# Reading an Antibody Interface on a Treponema PIN Domain

This site poses a problem of mixed charge. Helices, strands and loops of the target crowd lysines and arginines next to glutamates and aspartates, with small nonpolar patches between them. A binder has to bring opposite charges together, keep like charges apart, and still cover the nonpolar spots.

The target is a PIN domain-containing protein from Treponema. PIN domains are best known as a family of RNA-cutting enzymes. The binder is an antibody Fv, with a heavy chain (HC) and a light chain (LC). No binding has been measured for anything described here: the structures and the effects alike are computed predictions.

Target sequence: MKPYLSKRIGLSVISEMELLSFPEITASEEQRVRLLINDCTVLFLTENIKNKAVILRRTYKIKLPDAIIAATAIENNLQLVTADREFKQIAELDLIPIKPALS

Starting design: VH: EVKLVESGGGLGQPGGSLRLSCATSGFEDDDDNSNWARQPPGKALEWLGFIRDGDRGVTTEYSASVKGRFTISRDNSQGILYLQMNTLRAEDSATYYCARREGGRGHYWGQGTSVTVSS VL: DVLMTQTPLSLPVSLGDQASISCRFSQSELYKNYNFPIEWYLQKSGQSPKLLIYKVSNRDSGVPDRFSGSGSGTDFTLKISRVEAEDLGVYYCFQLFDGKFTFGGGTKLEIK

Here is the predicted structure of the unmutated complex.
């Protein structure tokens, strides 16, 4: 194992919005979410991400938030870590599916 | 080793029905698109449709040539993919293949099952 | 609306020749720099299609390095640097757009 690699976790601005807008989120849960977000690099919607999201949505007929999340990962050359199986159909995406032993 | 085996082919009557089955094994994931395609004798391959079972429910897509007549379904308990072929026509005579994508790679195809529709 | 055109329909060669097969589709200007994850297949007589290339340029396991894929936007190419007898058959491109997969019309690689 090579532990000298320092990794920053990227978070799509869409994912940030979804986490903070979850219905009935408690104050304690929101605080924990904000601490996690502070440890991430939030990745915003650029022109290139926008254009790729349009293409992905037309190609795979996926919902717009998912298309933006996928396009963000692809444009930044990042692996996407998710439990959401809707992303598996996206061939351009380097997907790391979450199982109980992964987070 | 991924493996796909089609079965249920045979002789059909115009206007009748036939159900094809596809047994799969060796795939790491049941969530990816499961596809049917066909090839009439001496002609090009034609994609027919897929089924995908995702977290937001089951999604199906069909080519225009079969939409409304053919139905793709899956028995998750047995890992079997089905193609229900209704309102058969002579032009449905073909070898039928099933296929799935594996692990971020491309699609792998079975050996096919033959369907002949005659009057 | 997507029209996928595979050329040539028939490609006669001598063994040892280079071969080039093209797959194009009509699409809006938006896609001109996009790398659709196109796949290439070889179907030998009496057999099912076998995967050669996925995601434009990645060879499947066991596929010889004389096969290469390239392209972007609306134009994609499969090349065979030195044709061998085992390479003969019908080649297909295959891709997803607008929620549906489409095969190209096929290219028969044959002697002569």
């Amino acid at each position: 194992m090579k532990p000298y690699l320092s990794k920053r976790i990227g978070l799509s601005v869409i994912s940030e919005m979804e986490l903070l807008s979850f219905p009935e989120i408690t104050a304690s849960e929101e605080q924990r979410v904000r601490l996690l977000i502070n440890d991430c690099t939030v990745l915003f919607l650029t022109e290139n991400i926008k254009n790729k999201a349009v293409i992905l949505r037309r190609t795979y007929k996926i919902k717009l938030p998912d298309a933006i999340i996928a396009a963000t990962a692809i444009e930044n050359n990042l692996q996407l870590v998710t439990a959401d199986r809707e992303f598996k159909q996206i061939a351009e995406l380097d997907l790391i599916p979450i199982k109980p032993a992964l987070s | 080793e991924v493996k796909l085996v089609e079965s249920g082919g045979g002789l059909g009557q115009p206007g009748g029905s036939l159900r094809l089955s596809c047994a799969t094994s060796g795939f790491e994931d049941d969530d990816d698109n499961s596809n049917w395609a066909r090839q009439p004798p001496g002609k090009a391959l034609e994609w027919l449709g897929f089924i995908r079972d995702g977290d937001r429910g089951v999604t199906t897509e069909y080519s225009a040539s079969v939409k409304g007549r053919f139905t793709i379904s899956r028995d998750n308990s047995q890992g079997i993919l089905y193609l229900q072929m209704n309102t058969l026509r002579a032009e449905d005579s073909a070898t039928y293949y099933c296929a799935r994508r594996e692990g971020g790679r491309g699609h792998y195809w079975g050996q096919g099952t033959s369907v002949t529709v005659s009057s | 609306d997507v029209l996928m055109t595979q050329t040539p329909l028939s490609l006669p060669v001598s063994l040892g020749d280079q071969a080039s097969i093209s797959c194009r589709f009509s699409q809006s200007e938006l896609y001109k720099n996009y790398n659709f994850p196109i796949e290439w297949y070889l179907q030998k007589s009496g057999q099912s299609p076998k995967l050669l290339i996925y995601k434009v340029s990645n060879r499947d396991s066991g596929v010889p390095d004389r096969f290469s894929g390239s392209g972007s936007g609306t134009d994609f190419t499969l090349k065979i640097s030195r044709v061998e007898a085992e390479d003969l058959g019908v080649y297909y491109c295959f891709q997803l757009f607008d929620g549906k997969f489409t095969f190209g019309g096929g290219t028969k690689l044959e002697i002569k």

Residues are numbered sequentially along each chain, not by an antibody scheme. Each candidate below is compared with the template, meaning the best design so far. The starting design is the first template. Try answering each question before reading its result.

Candidate 1. HC G54 sits in CDR-H2. True or false: the mutation G54S is predicted to make the binder a weaker binder of the target. Result: False; its predicted binding barely shifts, and the template stays as it is. Glycine has no side chain and only grazes target R85 and E86. Serine adds a small polar group, modelled with a hydrogen bond to E86. Meanwhile the backbone of HC R56 gives up its own hydrogen bond to E86, and HC R52 gains one to target Q89. One inference is that these changes roughly offset each other.

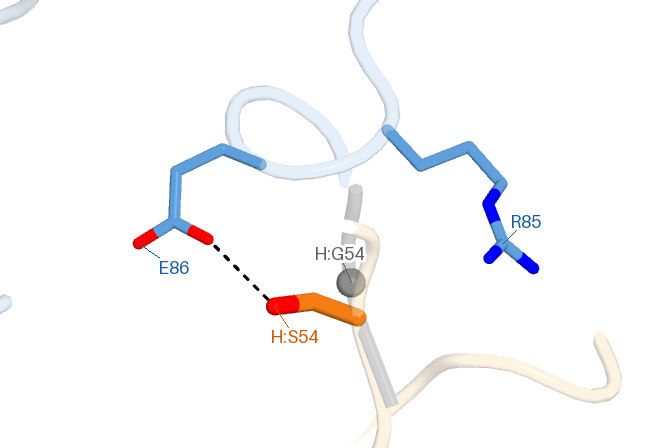
HC G54S, with the old side chain in gray, the new one in orange, and target residues R85 and E86 in blue. The close-ups each come from a single predicted structure, whose polar contacts are dashed; the description keeps to bonds found in a majority of the models.

Candidate 2. HC R101 sits in CDR-H3. Is the R101F variant predicted to bind the target more strongly? Result: No, it is predicted to bind more weakly, so the template is kept. The arginine side chain hydrogen-bonds to the backbone of target K88. Phenylalanine has no polar group to replace that bond, and the model leaves it without a lasting contact. HC R56 also loses its backbone hydrogen bond to target E86. The missing polar contact at K88 is a likely reason for the drop.

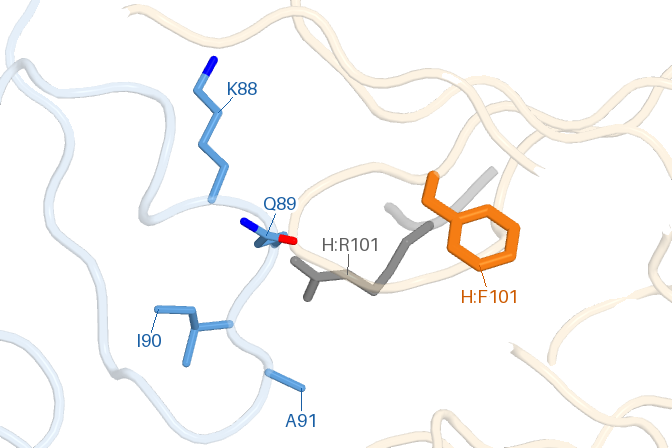
HC R101F, shown with target residues K88, Q89, I90 and A91.

Candidate 3. LC L96 sits in CDR-L3. Would L96P help or hurt the predicted interaction with the target? Result: Help; predicted binding improves, and this variant becomes the new template. Leucine and proline both rest against target T59 and Y60, so the contacts at this position do not explain the gain. Elsewhere, LC F36 now touches target I55, HC R101 reaches A91, and the backbone of LC G99 adds a hydrogen bond to R58, while LC Y31 loses its hydrogen bond to R58. These shifts may contribute, but the cause stays open.

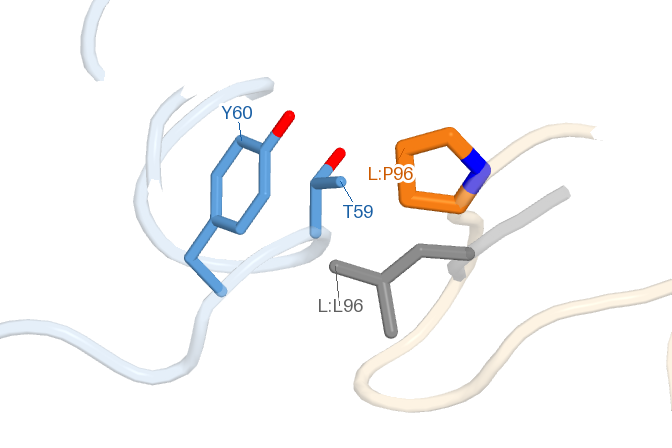
LC L96P, shown with target residues T59 and Y60.

Candidate 4. HC R56 sits in CDR-H2 and LC Y31 in CDR-L1. If R56K and Y31V were the only differences from the template, would predicted binding remain the same? Result: No, it would decrease by a large margin, and the template is unchanged. In the template, R56 forms salt bridges with target D66, D84 and E86. Lysine keeps the positive charge, yet the model shows none of those bridges and leaves it beside K63, a like charge. Y31 rests against target I55, which the smaller valine only brushes. Losing the salt bridges probably hurts, but the two mutations arrive together and cannot be told apart.

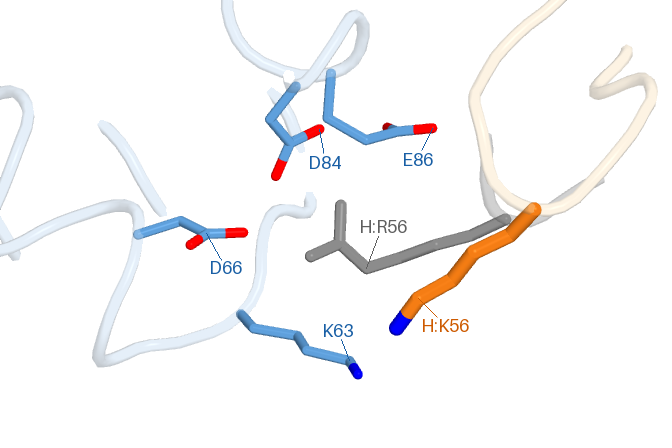
HC R56K, shown with target residues K63, D66, D84 and E86.

Candidate 5. HC R52 sits in CDR-H2 and LC P37 in CDR-L1. Is the variant carrying R52D and P37F predicted to be worse at binding than the template? Result: Yes, much worse, and the template holds. R52 makes a salt bridge with target E86 and touches Q89, while P37 lies against A91 and E92. The model cannot place this variant reliably, so its new contacts are unknown. A reasonable inference is that R52D swaps an attraction to E86 for a repulsion. How much P37F adds is unclear.

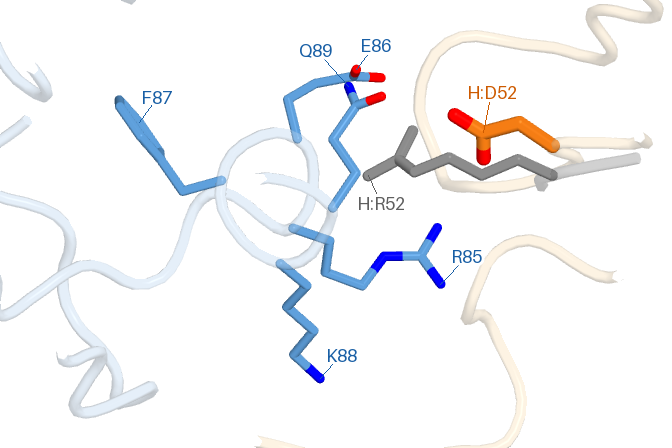
HC R52D, laid onto the earlier design's pose, shown with target residues R85, E86, F87, K88 and Q89.

Candidate 6. LC Y34 sits in CDR-L1. True or false: Y34F is predicted to make the binder a weaker binder of the target. Result: True, and the predicted loss is large; the template stays. Tyrosine touches target K52, I55 and E92 and hydrogen-bonds to E92. Phenylalanine keeps the ring but lacks the hydroxyl. It still meets I55, and gains T59, but the bond to E92 is gone. Across the interface, HC D55 also loses its salt bridge with target R85. The likely lesson is that the ring alone is not enough here.

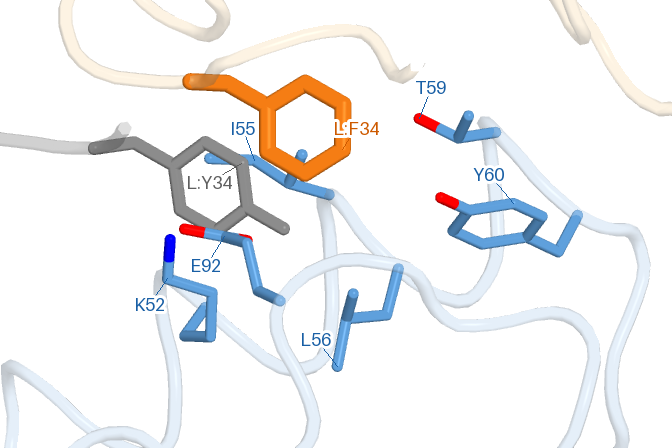
LC Y34F, shown with target residues K52, I55, L56, T59, Y60 and E92.

Candidate 7. HC G103 sits in CDR-H3. Is the G103I variant predicted to bind the target more strongly? Result: Yes, predicted binding improves, and this variant becomes the template. The glycine has no steady contact with the target. Isoleucine settles against target K88, and the model shows no other notable change in contacts. The inference is simple: a larger nonpolar side chain adds contact surface where glycine offers none.

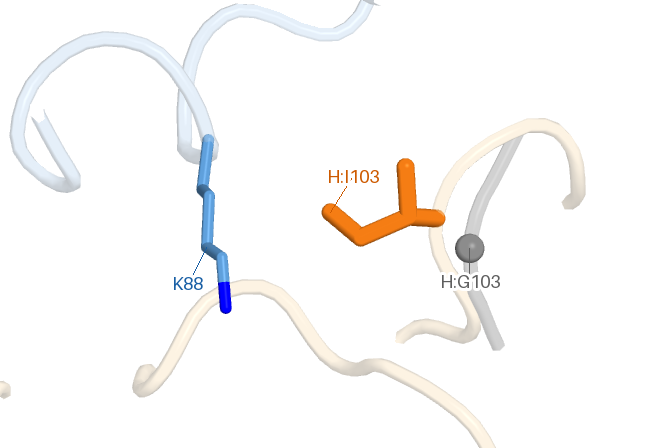
HC G103I, shown with target residue K88.

Candidate 8. HC R101 sits in CDR-H3 and LC Y31 in CDR-L1. Would R101P and Y31K together help or hurt the predicted interaction? Result: Hurt, and badly, so the template is retained. R101 hydrogen-bonds to the backbone of target K88 and touches A91, while Y31 rests on I55. No dependable placement exists for the variant, so only the old contacts can be discussed. Proline lacks arginine's charged, polar end, and lysine puts a charge where an aromatic ring met nonpolar I55. Either change could plausibly be responsible.

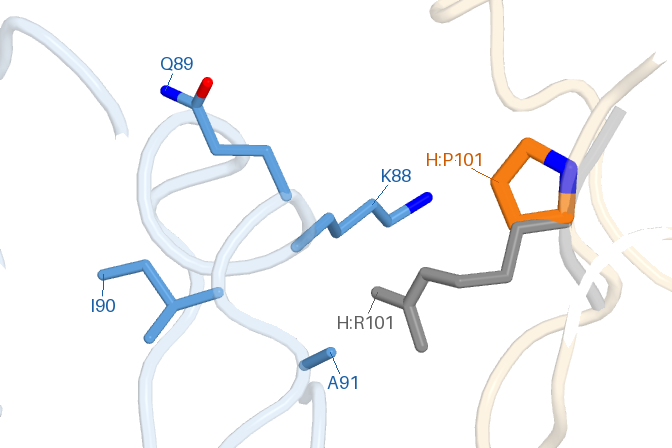
HC R101P, laid onto the earlier design's pose, shown with target residues K88, Q89, I90 and A91.

Candidate 9. LC Y31 and N33 both sit in CDR-L1. If Y31L and N33T were the only differences from the template, would predicted binding remain the same? Result: No, it would decrease sharply, and the template does not change. Leucine still rests on target I55, so losing that contact cannot be the explanation. The backbone of N33 hydrogen-bonds to target K52, and that bond disappears with threonine. On the other chain, HC D32 loses its salt bridge with target R85, although HC D31 gains one. The missing aromatic ring may also matter, but the pair leaves this unsettled.

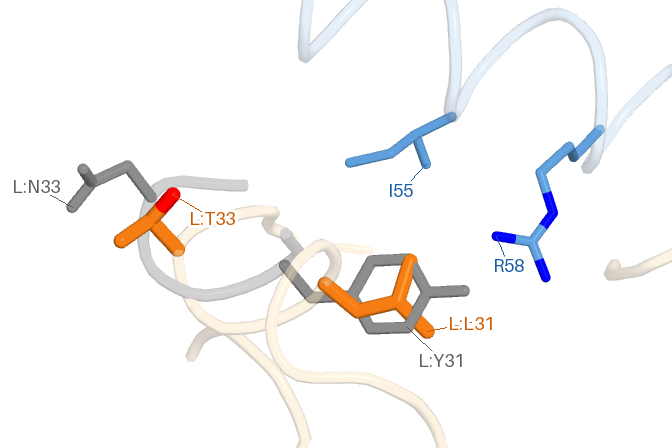
LC Y31L and N33T, shown with target residues I55 and R58.

Candidate 10. LC K100 sits in CDR-L3. Is the K100Q variant predicted to be worse at binding than the template? Result: Yes, worse, and the template stands. Lysine and glutamine both merely graze target T59, so the local contacts do not explain the drop. Changes appear further away: HC D32 loses its salt bridge with target R85, and HC D31 no longer touches K88. Glutamine does remove a positive charge, but the model shows no partner for that charge, so the cause remains open.

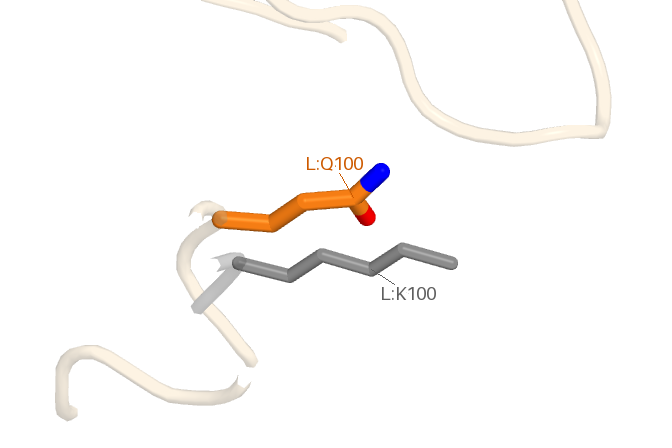
LC K100Q, with no target residue close enough to be drawn.

Candidate 11. LC Y34 and N35 are neighbors in CDR-L1. True or false: Y34L with N35D is predicted to make the binder a weaker binder of the target. Result: True, much weaker, so the template carries on. Y34 touches target K52, I55 and E92 and hydrogen-bonds to E92, while N35 only skims E92. The variant's pose is too uncertain to read. Both mutations look ill-suited to E92, since leucine cannot hydrogen-bond through its side chain and aspartate brings a second negative charge. Their separate effects are unknown.

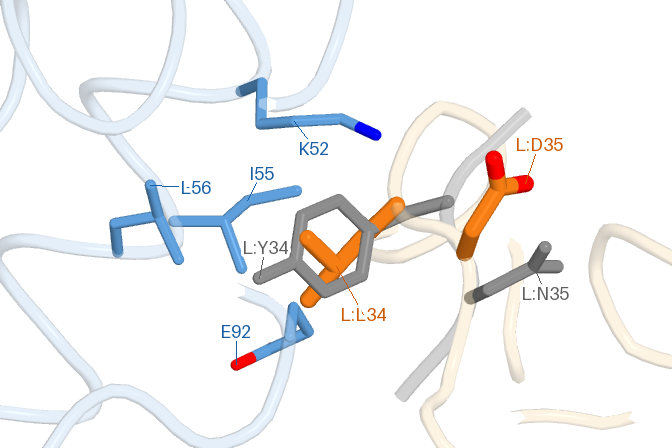
LC Y34L and N35D, shown with target residues K52, I55, L56 and E92.

Candidate 12. HC D32 sits in CDR-H1 and LC K100 in CDR-L3. Is the variant with D32S and K100L predicted to bind the target more strongly? Result: No, it is predicted to bind far more weakly, and the template remains. D32 makes a salt bridge with target R85. Serine is uncharged and ends up without a steady contact. At LC 100, lysine and leucine alike just skim T59. Losing the charge pair with R85 is a plausible reason, though K100L may share the blame.

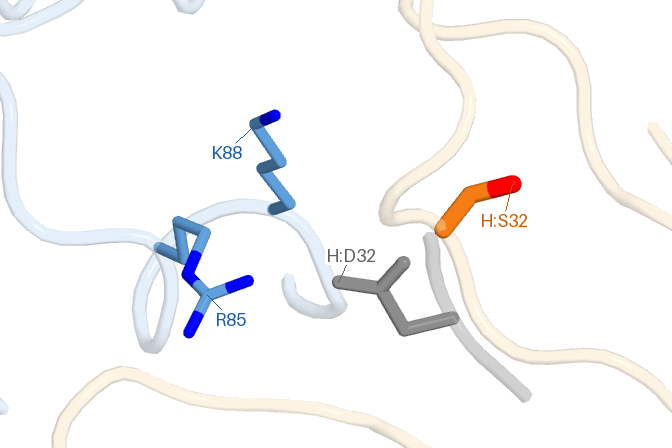
HC D32S, shown with target residues R85 and K88.

Candidate 13. LC Y34 in CDR-L1 returns, now on a template that already carries HC G103I. Would Y34F help or hurt the predicted interaction? Result: Hurt, again by a large margin, so the template is not replaced. The tyrosine makes the same contacts as before, with K52, I55 and E92, including the hydrogen bond to E92. This time the model gives no trustworthy pose for phenylalanine. Since only the hydroxyl is removed, its loss is the likely cause on both templates.

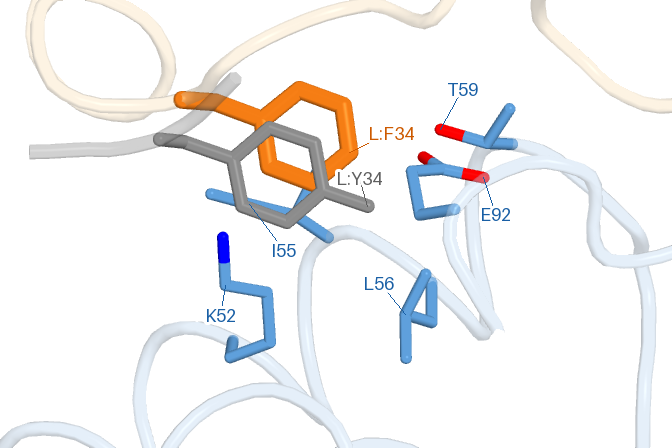
LC Y34F on the later template, shown with target residues K52, I55, L56, T59 and E92.

Candidate 14. HC R101 in CDR-H3 is tested with another polar residue. If R101Q were the only difference from the template, would predicted binding remain the same? Result: No, it would decrease, and the template is kept. Arginine hydrogen-bonds to the backbone of target K88 and rests on A91. Glutamine only skims Q89 and A91, and the bond to K88 is lost. HC D31 also drops its contact with K88. Glutamine is polar but shorter and uncharged, which suggests that polarity alone does not suffice.

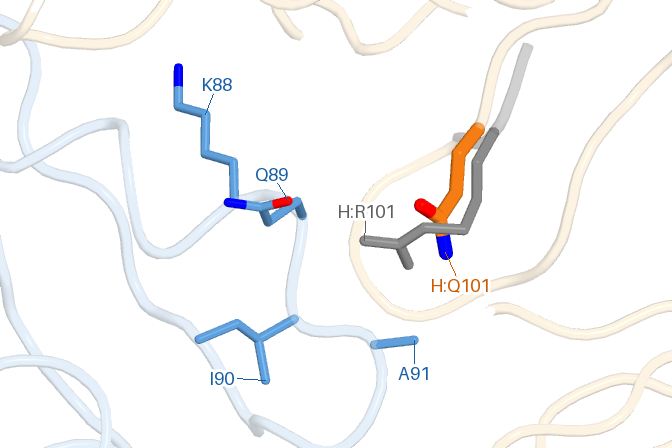
HC R101Q, shown with target residues K88, Q89, I90 and A91.

Candidate 15. HC R56 sits in CDR-H2 and LC F36 in CDR-L1. Is the variant with R56Y and F36G predicted to be worse at binding than the template? Result: Yes, worse, and the template is untouched. R56 forms salt bridges with target D66 and E86. Tyrosine still touches K63 and E86, and the backbone hydrogen bond to E86 survives, but the salt bridges do not. F36 rests on target I55, and glycine leaves that contact empty. Lost charge and lost nonpolar surface are both likely contributors, and this pair cannot rank them.

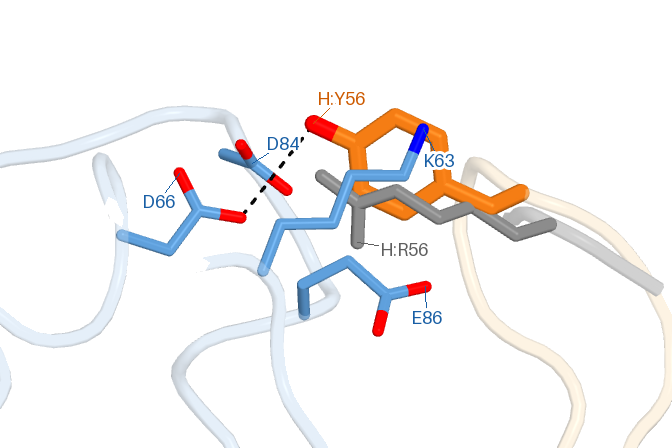
HC R56Y, shown with target residues K63, D66, D84 and E86.

Candidate 16. HC G104 sits in CDR-H3 and LC G99 in CDR-L3. True or false: G104N with G99R is predicted to make the binder a weaker binder of the target. Result: False, it becomes a stronger predicted binder and the new template. G104 has no steady contact, whereas asparagine touches target D94 and L95 and its side chain hydrogen-bonds to the backbone of L95. At LC 99, the backbone hydrogen bonds to R58 and T59 persist, and the arginine side chain adds bonds to the backbone of R57 and Y60. HC E61 loses its salt bridge with K61. The new polar contacts probably help, but neither mutation can claim the gain alone.

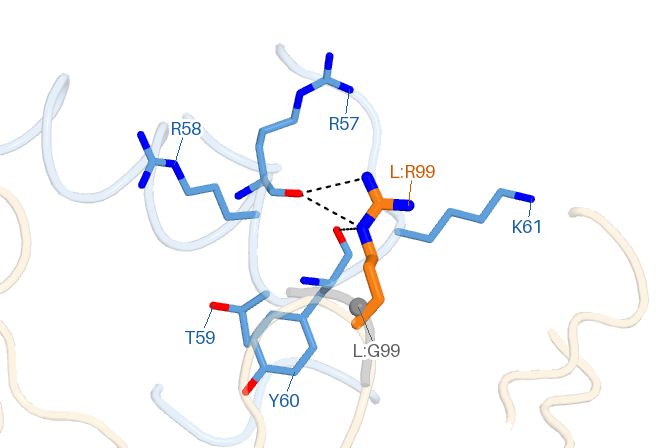
LC G99R, shown with target residues R57, R58, T59, Y60 and K61.

The last template is the best design overall. It carries LC L96P, HC G103I, HC G104N and LC G99R, and it is predicted to bind much more strongly than the starting design.

Final design: VH: EVKLVESGGGLGQPGGSLRLSCATSGFEDDDDNSNWARQPPGKALEWLGFIRDGDRGVTTEYSASVKGRFTISRDNSQGILYLQMNTLRAEDSATYYCARREINRGHYWGQGTSVTVSS VL: DVLMTQTPLSLPVSLGDQASISCRFSQSELYKNYNFPIEWYLQKSGQSPKLLIYKVSNRDSGVPDRFSGSGSGTDFTLKISRVEAEDLGVYYCFQPFDRKFTFGGGTKLEIK

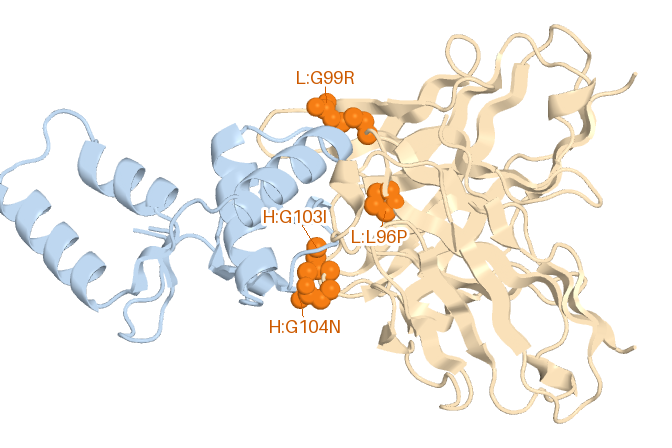
The whole final complex, with the target in pale blue, the binder in pale orange, and the side chains that differ from the start as orange spheres.

What does this target want from a binder? On the heavy chain, the predictions favor acidic residues facing target R85 and K88, as with HC D29, D32 and D55, although only D32 is tested, and only in a pair. They favor arginine at HC 52 and 56, near target E86. Lysine, tyrosine and aspartate substitutions there all come out worse, each alongside a second mutation. HC 101 has firmer support: phenylalanine and glutamine each weaken predicted binding on their own, so arginine is favored. Nearby, a nonpolar side chain at HC 103 is favored, and asparagine at HC 104 looks promising.

On the light chain, LC Y34 is the clearest case, because it seems to need both its ring and its hydroxyl. Tyrosine is also favored at LC 31, though every substitution there comes with another. Proline at LC 96 and lysine at LC 100 are favored without a clear reason from the contacts. Arginine at LC 99 appears to suit the exposed backbone around target Y60, even with positive residues close by.

The predictions advise against placing negative charge near target E86 or E92, and against trading away arginines that meet acids or backbone. They also suggest that filling an idle glycine can pay off, though HC G54S shows that a new contact does not guarantee a gain.